# Mutating a nanobody against Penicillium Str. FM013

The target was Str. FM013, a protein sequence from Penicillium that may represent a single domain. The site lay on helices and adjoining loops, drawn mainly from the early and late parts of the chain. The binder was a nanobody of 116 residues.

Target sequence: MTRVTRWSDKEVTVAVYFTSRGVRPKSVRCLLKRRGFDRSCDAIESKVALVLKQHAHLRGPKGPKRRWDWRTVDGWIDDLLGSPESVNTLINITFEDAEDVASFAAS

Starting nanobody: QVQLQESGGGLVQPGGSLRLSCAASGDISSILAMGWYRQSPGKQRELVATILSDGIALHVYSVKGRFTISRENAKNAWYLQMNSLKPEDTGVYYCHALLSGRRKSWGQGTQVTVSS

Predicted complex (target, then binder):
């Protein structure tokens, strides 16, 4: 059951951070691609689901409007990458990111 | 063409709040994204927050939980609500529009000073 391509901690950081903020899979794919990572929308959705299964505390109490706990997510990501500076490099939105995401939203 | 007019900057004590406004005029439908940038003395201009055409707001980590970008469609206006201000938030804040056809528009900048 070994996967051919493993998700790096950087890829996980991008996918989890932006998904937790409501960014849709198509846009998360753009953000990953700009950072040199090539993942399908289905792969992104599956990976985030797996992370939530393994780390249920990243979301608040169960309910019809269950939300991500952004403070816990940010701490978890900081631990995953070992420094807030490494995280900031990946999650800061650039002009090019906004352009990519806007192009997909318009299509 | 899109023109951006900024307002709301000023002097505030640490822990205080300010609300920056950015009013857009002209070809509003060409706006793909709006953002707030800031430039501290001696540093490069940096993104603070952006709001995409689909309404998704994104904030840089350093201002998360303290700043909120928002949009008021009826007024063609965008805002940056800044709470729990710190001296390191001091700088010139610029409104920026990413436009169709790879065009850009900047506001004139508004000074925010956080000092006791």
């Amino acid at each position: 059951m070994t996967r051919v391509t493993r998700w790096s901690d950087k890829e996980v950081t991008v996918a989890v951070y932006f998904t937790s903020r409501g960014v849709r899979p198509k846009s998360v794919r753009c953000l990953l691609k700009r950072r040199g990572f090539d993942r399908s929308c289905d792969a992104i959705e599956s990976k985030v689901a797996l992370v939530l299964k393994q780390h249920a505390h990243l979301r608040g109490p169960k309910g019809p409007k269950r939300r991500w706990d952004w403070r816990t997510v940010d701490g978890w990501i900081d631990d995953l990458l070992g420094s807030p500076e490494s995280v900031n490099t990946l999650i800061n939105i650039t002009f090019e990111d906004a352009e990519d995401v806007a192009s997909f939203a318009a299509s | 063409q899109v023109q951006l007019q900024e307002s709301g900057g000023g002097l505030v004590q640490p822990g205080g709040s300010l609300r920056l406004s950015c009013a857009a005029s002209g070809d509003i439908s060409s706006i793909l994204a709006m953002g707030w940038y800031r430039q501290s003395p001696g540093k490069q201009r940096e993104l603070v927050a952006t709001i995409l055409s689909d309404g998704i707001a994104l904030h840089v980590y350093s201002v998360k939980g303290r700043f909120t970008i928002s949009r008021e469609n009826a007024k063609n206006a965008w805002y940056l609500q800044m709470n729990s201000l710190k001296p390191e938030d001091t700088g010139v804040y610029y409104c920026h529009a990413l436009l169709s056809g790879r065009r850009k528009s900047w506001g004139q900048g508004t000074q925010v000073t956080v000092s006791s």

Every structure and outcome here was computed, and none was measured in an assay. Residues are numbered sequentially along each chain, not by an antibody scheme, and all mutations belong to the binder. Each mutant was compared with the template, meaning the best design up to that point. The first template was the starting nanobody, which could not be placed reliably on the target.

## Thr50Asp and Lys104Thr

Relative to the template, Thr50Asp with Lys104Thr weakened the predicted association. The pair added a negative charge to CDR2, the second binding loop, and removed a positive one from CDR3. The pose remained uncertain, so neither mutation could be singled out.

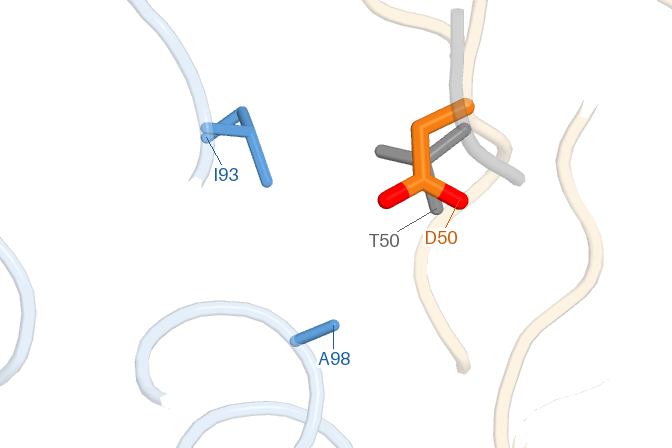
Thr50Asp near target Ile93 and Ala98, with the old side chain gray, the new one orange and target residues blue. The close-ups each come from a single predicted structure, whose polar contacts are dashed; the text follows the consensus of the predictions, so the two can differ.

## Ile56Arg and Arg102Phe

The predicted affinity conferred by Ile56Arg and Arg102Phe trailed that of the template. CDR2 traded a hydrophobic side chain for a charged one, while CDR3 traded a charge for an aromatic ring. No dependable contacts emerged to explain the loss.

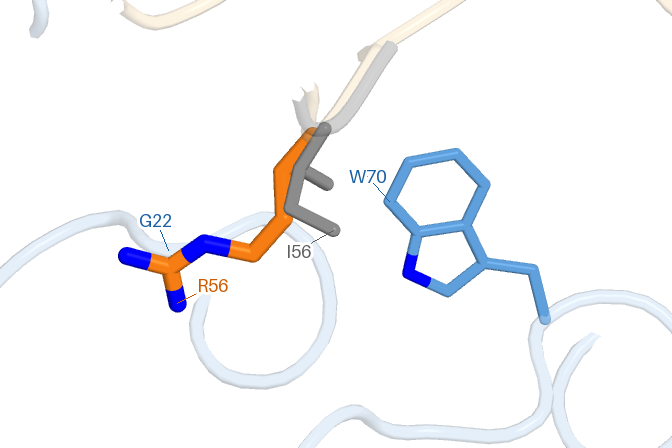
Ile56Arg with target Gly22 and Trp70, the old binder overlaid on the new pose.

## Leu32Ile and Ser53Gly

When Leu32Ile and Ser53Gly were introduced, the verdict for predicted binding was essentially no change. Ile32, in CDR1, rested against target Ala102, a reasonable pairing of nonpolar groups, while Gly53 in CDR2 made no lasting contact. The pair was not kept.

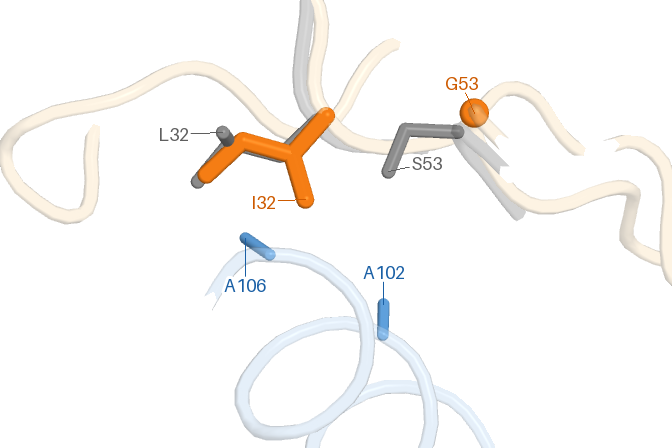
Leu32Ile and Ser53Gly with target Ala102 and Ala106, the old binder overlaid on the new pose.

## Lys104Val

Lys104Val did not appreciably alter the modelled association. The short, branched valine that replaced this CDR3 lysine found no consistent partner on the target, which may be why its hydrophobicity brought no benefit.

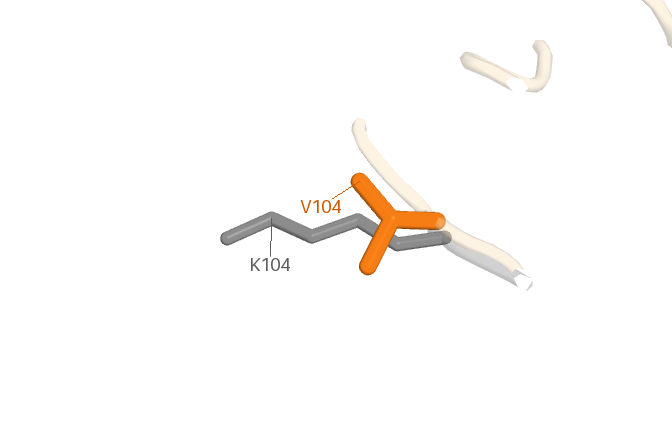
Lys104Val, with the old binder overlaid on the new pose and no target residue near enough to draw.

## Ala33Lys

The computed affinity with Ala33Lys fell below that of the template. A small CDR1 methyl group became a long chain ending in a positive charge. Such a charge is costly to bury, although the unresolved pose left that explanation a guess.

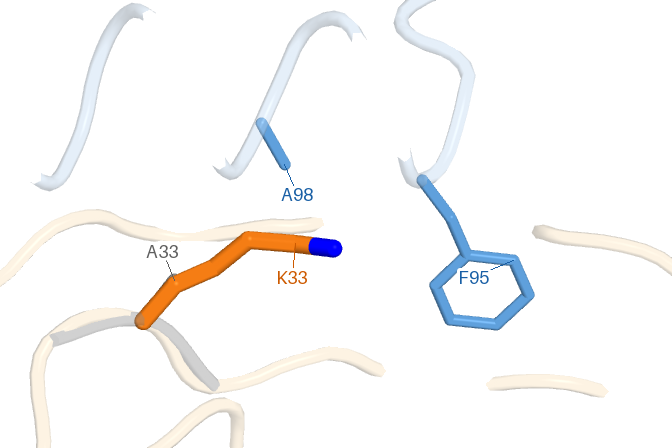
Ala33Lys with target Phe95 and Ala98, the old binder overlaid on the new pose.

## Leu58Arg

With Leu58Arg, the predicted verdict was impairment. Neither version docked convincingly, but this single substitution suggested that the CDR2 position suited a hydrophobic side chain better than a long, charged one.

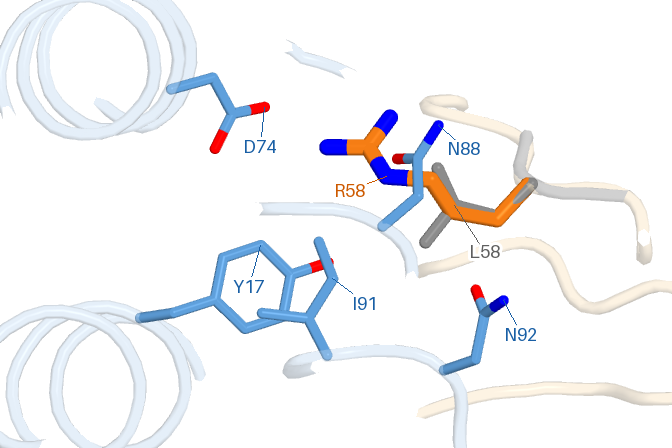
Leu58Arg with target Tyr17, Asp74, Asn88, Ile91 and Asn92, the old binder overlaid on the new pose.

## Lys104Arg

Lys104Arg left the predicted association about where it was. Arginine preserved the positive charge while spreading it over a flatter group, and the binder's placement stayed ambiguous.

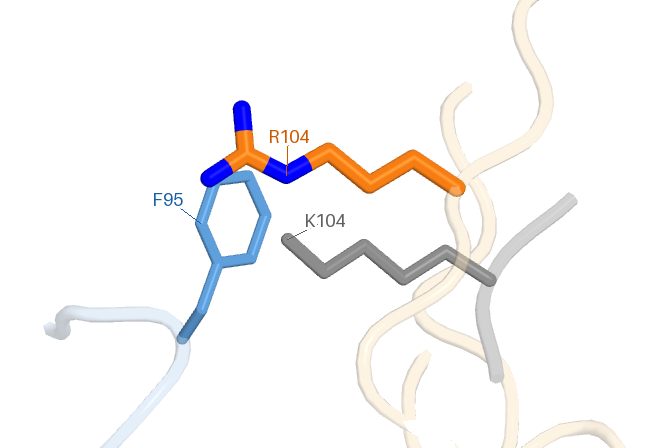
Lys104Arg near target Phe95.

## Leu58Arg and Arg102Gln

The affinity expected from Leu58Arg with Arg102Gln trailed the template's. Again there was no trustworthy pose. Since Leu58Arg had been unfavorable alone, neutralizing the binder's CDR3 arginine evidently failed to rescue it.

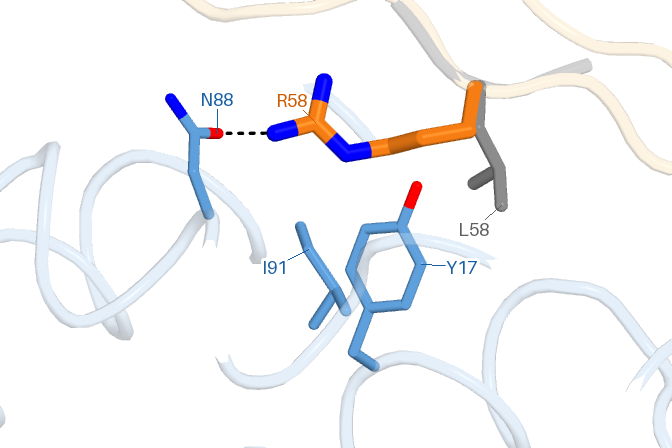
Leu58Arg with target Tyr17, Asn88 and Ile91, the old binder overlaid on the new pose.

## Ala33Pro

Introducing Ala33Pro impaired predicted binding. Proline is nonpolar, but it restricts the backbone and lacks an amide hydrogen, so it may have distorted the end of CDR1. No reliable contacts were available to check this.

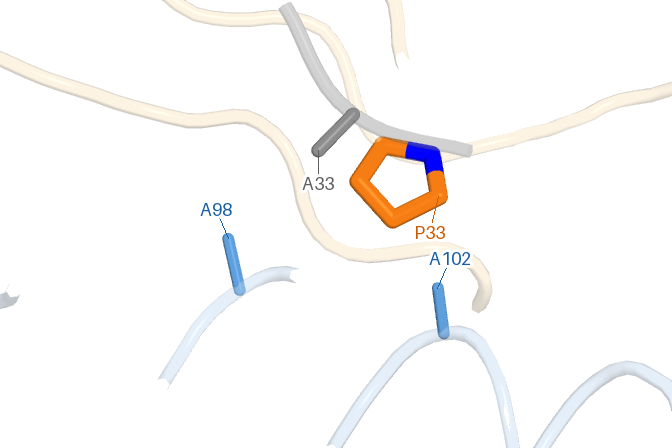
Ala33Pro near target Ala98 and Ala102.

## Leu52His and Leu98Glu

Together, Leu52His and Leu98Glu weakened the modelled association. Leucines in CDR2 and CDR3 gave way to a polar ring and an acid, respectively. With the docking still unsettled, either could have been responsible.

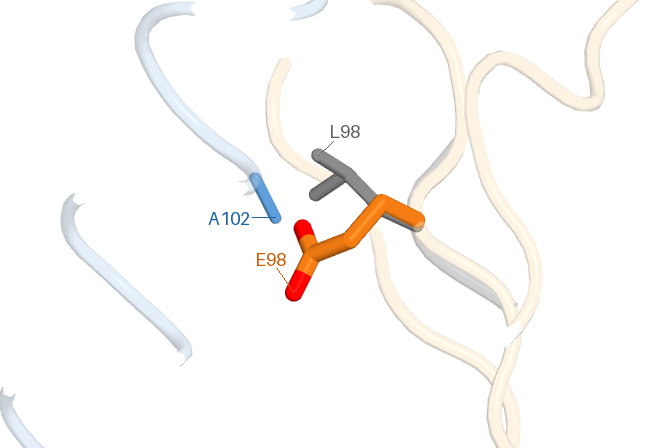
Leu98Glu with target Ala102, the old binder overlaid on the new pose.

## Lys104Asp

The predicted affinity conferred by Lys104Asp roughly equalled that of the template, and the pose stayed in doubt. Valine, arginine and aspartate had now all been tolerated here, suggesting that charge mattered little. That cast suspicion on Thr50Asp in the first mutant, though threonine at binder position 104 was never tested alone.

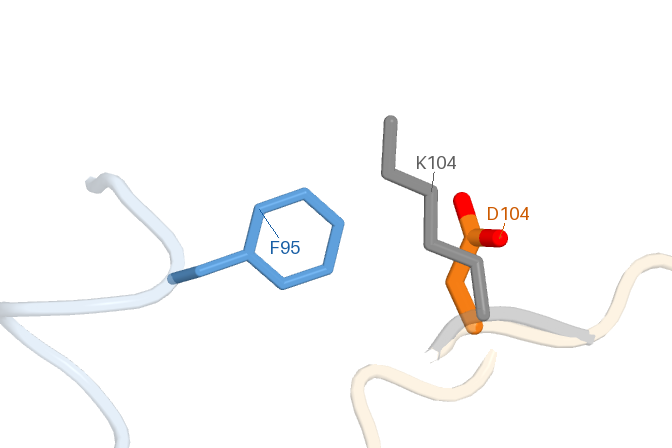
Lys104Asp with target Phe95, the old binder overlaid on the new pose.

## Leu98Phe

For Leu98Phe, the computed verdict was improvement. Where the CDR3 leucine had no well-defined placement, phenylalanine lay against target Phe95, Ala98, Glu99 and Ala102. These residues lined one side of a helix, where the small alanines left room for a ring. Covering this largely nonpolar surface probably helped anchor the binder. The mutant became the template.

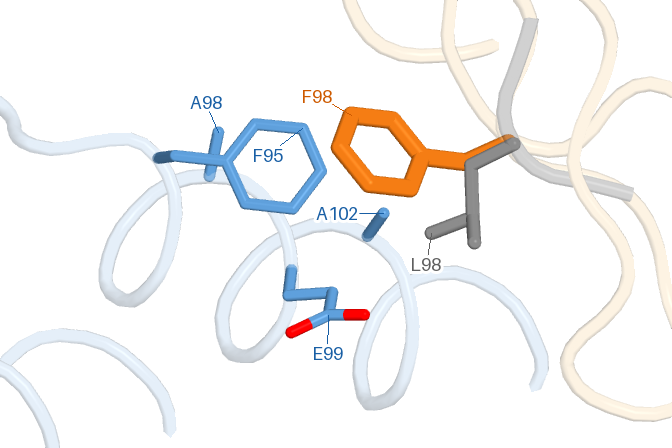
Leu98Phe with target Phe95, Ala98, Glu99 and Ala102, the old binder overlaid on the new pose.

## Leu32Val

Relative to the new template, Leu32Val made no real difference to the predicted association. The CDR1 leucine had touched target Ala106, and valine touched both Ala102 and Ala106. Either aliphatic side chain apparently served against these alanines, and leucine stayed.

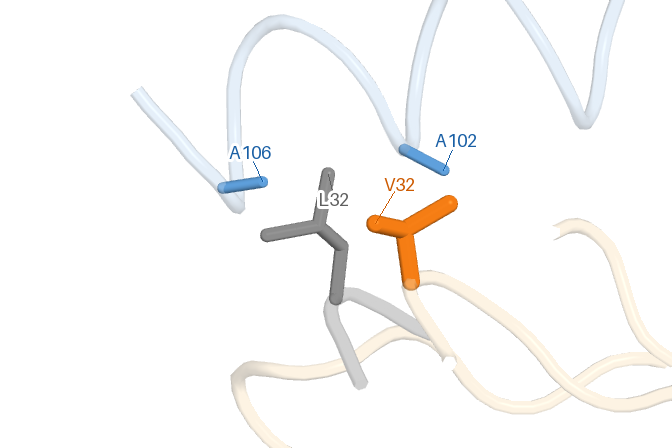
Leu32Val beside target Ala102 and Ala106.

## His59Arg

The modelled affinity with His59Arg fell short of the template's. This CDR2 histidine had only grazed target Tyr17, yet with arginine the binder lost its defined pose. So slight a contact did not explain the result, though the longer, charged side chain may have been hard to accommodate.

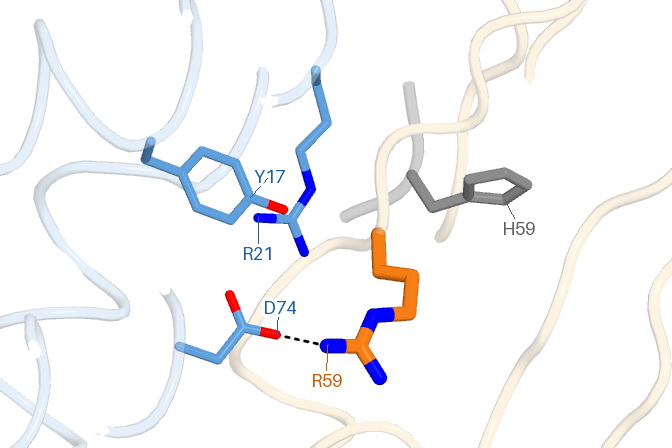
His59Arg near target Tyr17, Arg21 and Asp74.

## Leu52Asp

When Leu52Asp was introduced, predicted binding improved. The CDR2 leucine had leaned on target Val101, whereas aspartate sat against Ala105. Elsewhere, binder Thr50 gained contact with target Ala98, and binder Leu58 with target Phe18 and Val101.

The aspartate formed no salt bridge, so the benefit may have been indirect: a shorter side chain could have let CDR2 settle, with Leu58 taking over at Val101. Leu52Asp joined Leu98Phe in the template.

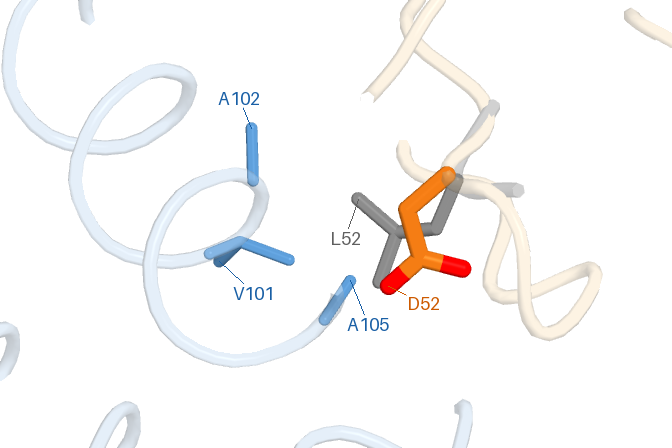
Leu52Asp beside target Val101, Ala102 and Ala105.

## Thr50Lys and Phe98Gln

Thr50Lys with Phe98Gln greatly weakened the predicted association. In the template, binder Thr50 had met target Ala98, and binder Phe98 had covered target Phe95, Ala98 and Glu99. The mutant could no longer be positioned with confidence. A charge and a polar amide were plausibly both poor matches for this mostly nonpolar patch, but their effects could not be separated.

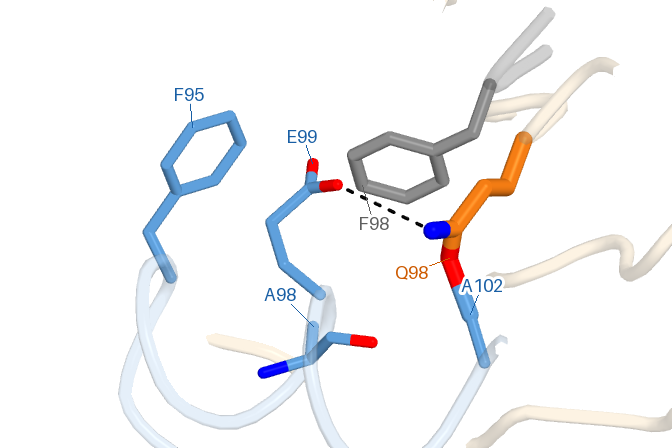
Phe98Gln near target Phe95, Ala98, Glu99 and Ala102.

## Ala33Met and Phe98Leu

The predicted affinity conferred by Ala33Met and Phe98Leu far exceeded that of the template. Binder Ala33 had reached only target Ala102, while methionine stretched across Phe95, Ala98 and Ala102. The restored binder Leu98 kept contact with target Phe95 but gave up the ring's contacts with Ala98 and Glu99. Binder Ile56 also gained target Val101, while binder Tyr37 lost target Phe95 and binder Leu58 lost target Arg21 and Val23.

Methionine is flexible and nonpolar, without lysine's charge or proline's backbone constraint, and it may have filled space that the smaller leucine freed. Neither mutation was tested alone on this template, so the gain belonged to the pair, and both were kept.

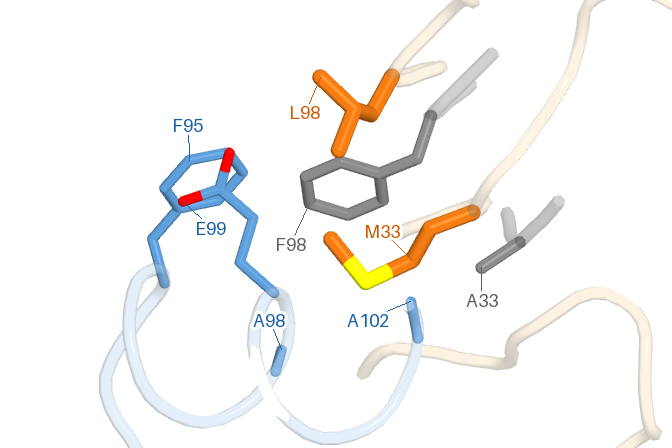
Ala33Met and Phe98Leu beside target Phe95, Ala98, Glu99 and Ala102.

## The resulting design

This last mutant was the best overall, with a confidently modelled interface and far better predicted binding than the starting nanobody. Because binder position 98 had returned to leucine, it differed from the start only by Ala33Met and Leu52Asp.

Final nanobody: QVQLQESGGGLVQPGGSLRLSCAASGDISSILMMGWYRQSPGKQRELVATIDSDGIALHVYSVKGRFTISRENAKNAWYLQMNSLKPEDTGVYYCHALLSGRRKSWGQGTQVTVSS

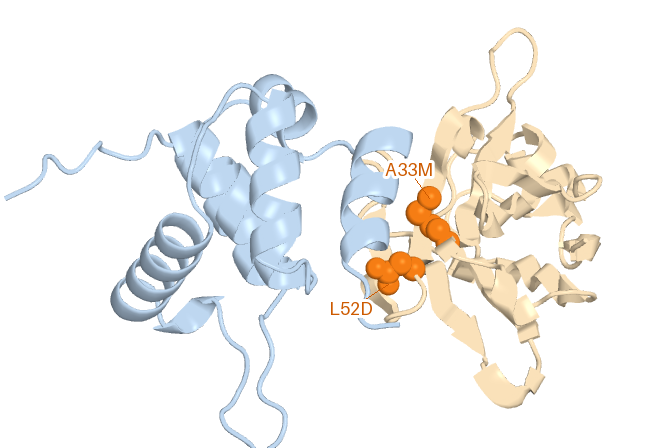
The whole final complex, with the target pale blue, the binder pale orange and the side chains that differ from the start as orange spheres.

## What this target wants from a binder

The predictions favored nonpolar coverage of the target helix bearing Phe95, Ala98, Val101 and Ala102. Binder Met33 and Leu98 shared that surface, with Thr50 against target Ala98 and Lys104 against target Phe95. Phenylalanine at binder position 98 helped when position 33 was alanine, but the best combination was methionine with leucine. At binder position 52, the short aspartate, finally resting on target Ala102, was preferred to leucine.

Hydrophobic side chains extended the interface, with binder Ile56 on target Gly22 and Val101, and binder Leu58 on target Phe18, Ile93 and Val101. The framework took part too: binder Leu47 and Val60 met target Ile93, and binder Tyr61 lay along target Val87, Asn88, Ile91 and Asn92, its backbone hydrogen-bonding to Asn92.

Polar groups found specific partners around this core. Binder Asp54 formed a salt bridge with target Arg24 and a hydrogen bond to the backbone of target Ala106. Binder Ser53 hydrogen-bonded to target Ser107, and binder Lys64 paired with target Asp74. The individual worth of these bonds went untested.

The predictions disfavored lysine or proline at binder position 33 and arginine at 58 or 59. Charged or strongly polar replacements at 50, 56 and 98 also fared poorly, although only in double mutants. Positions 32 and 104 tolerated the single substitutions tried. Overall, the models favored well-fitted nonpolar side chains over the central helix, with charges mainly toward the edges.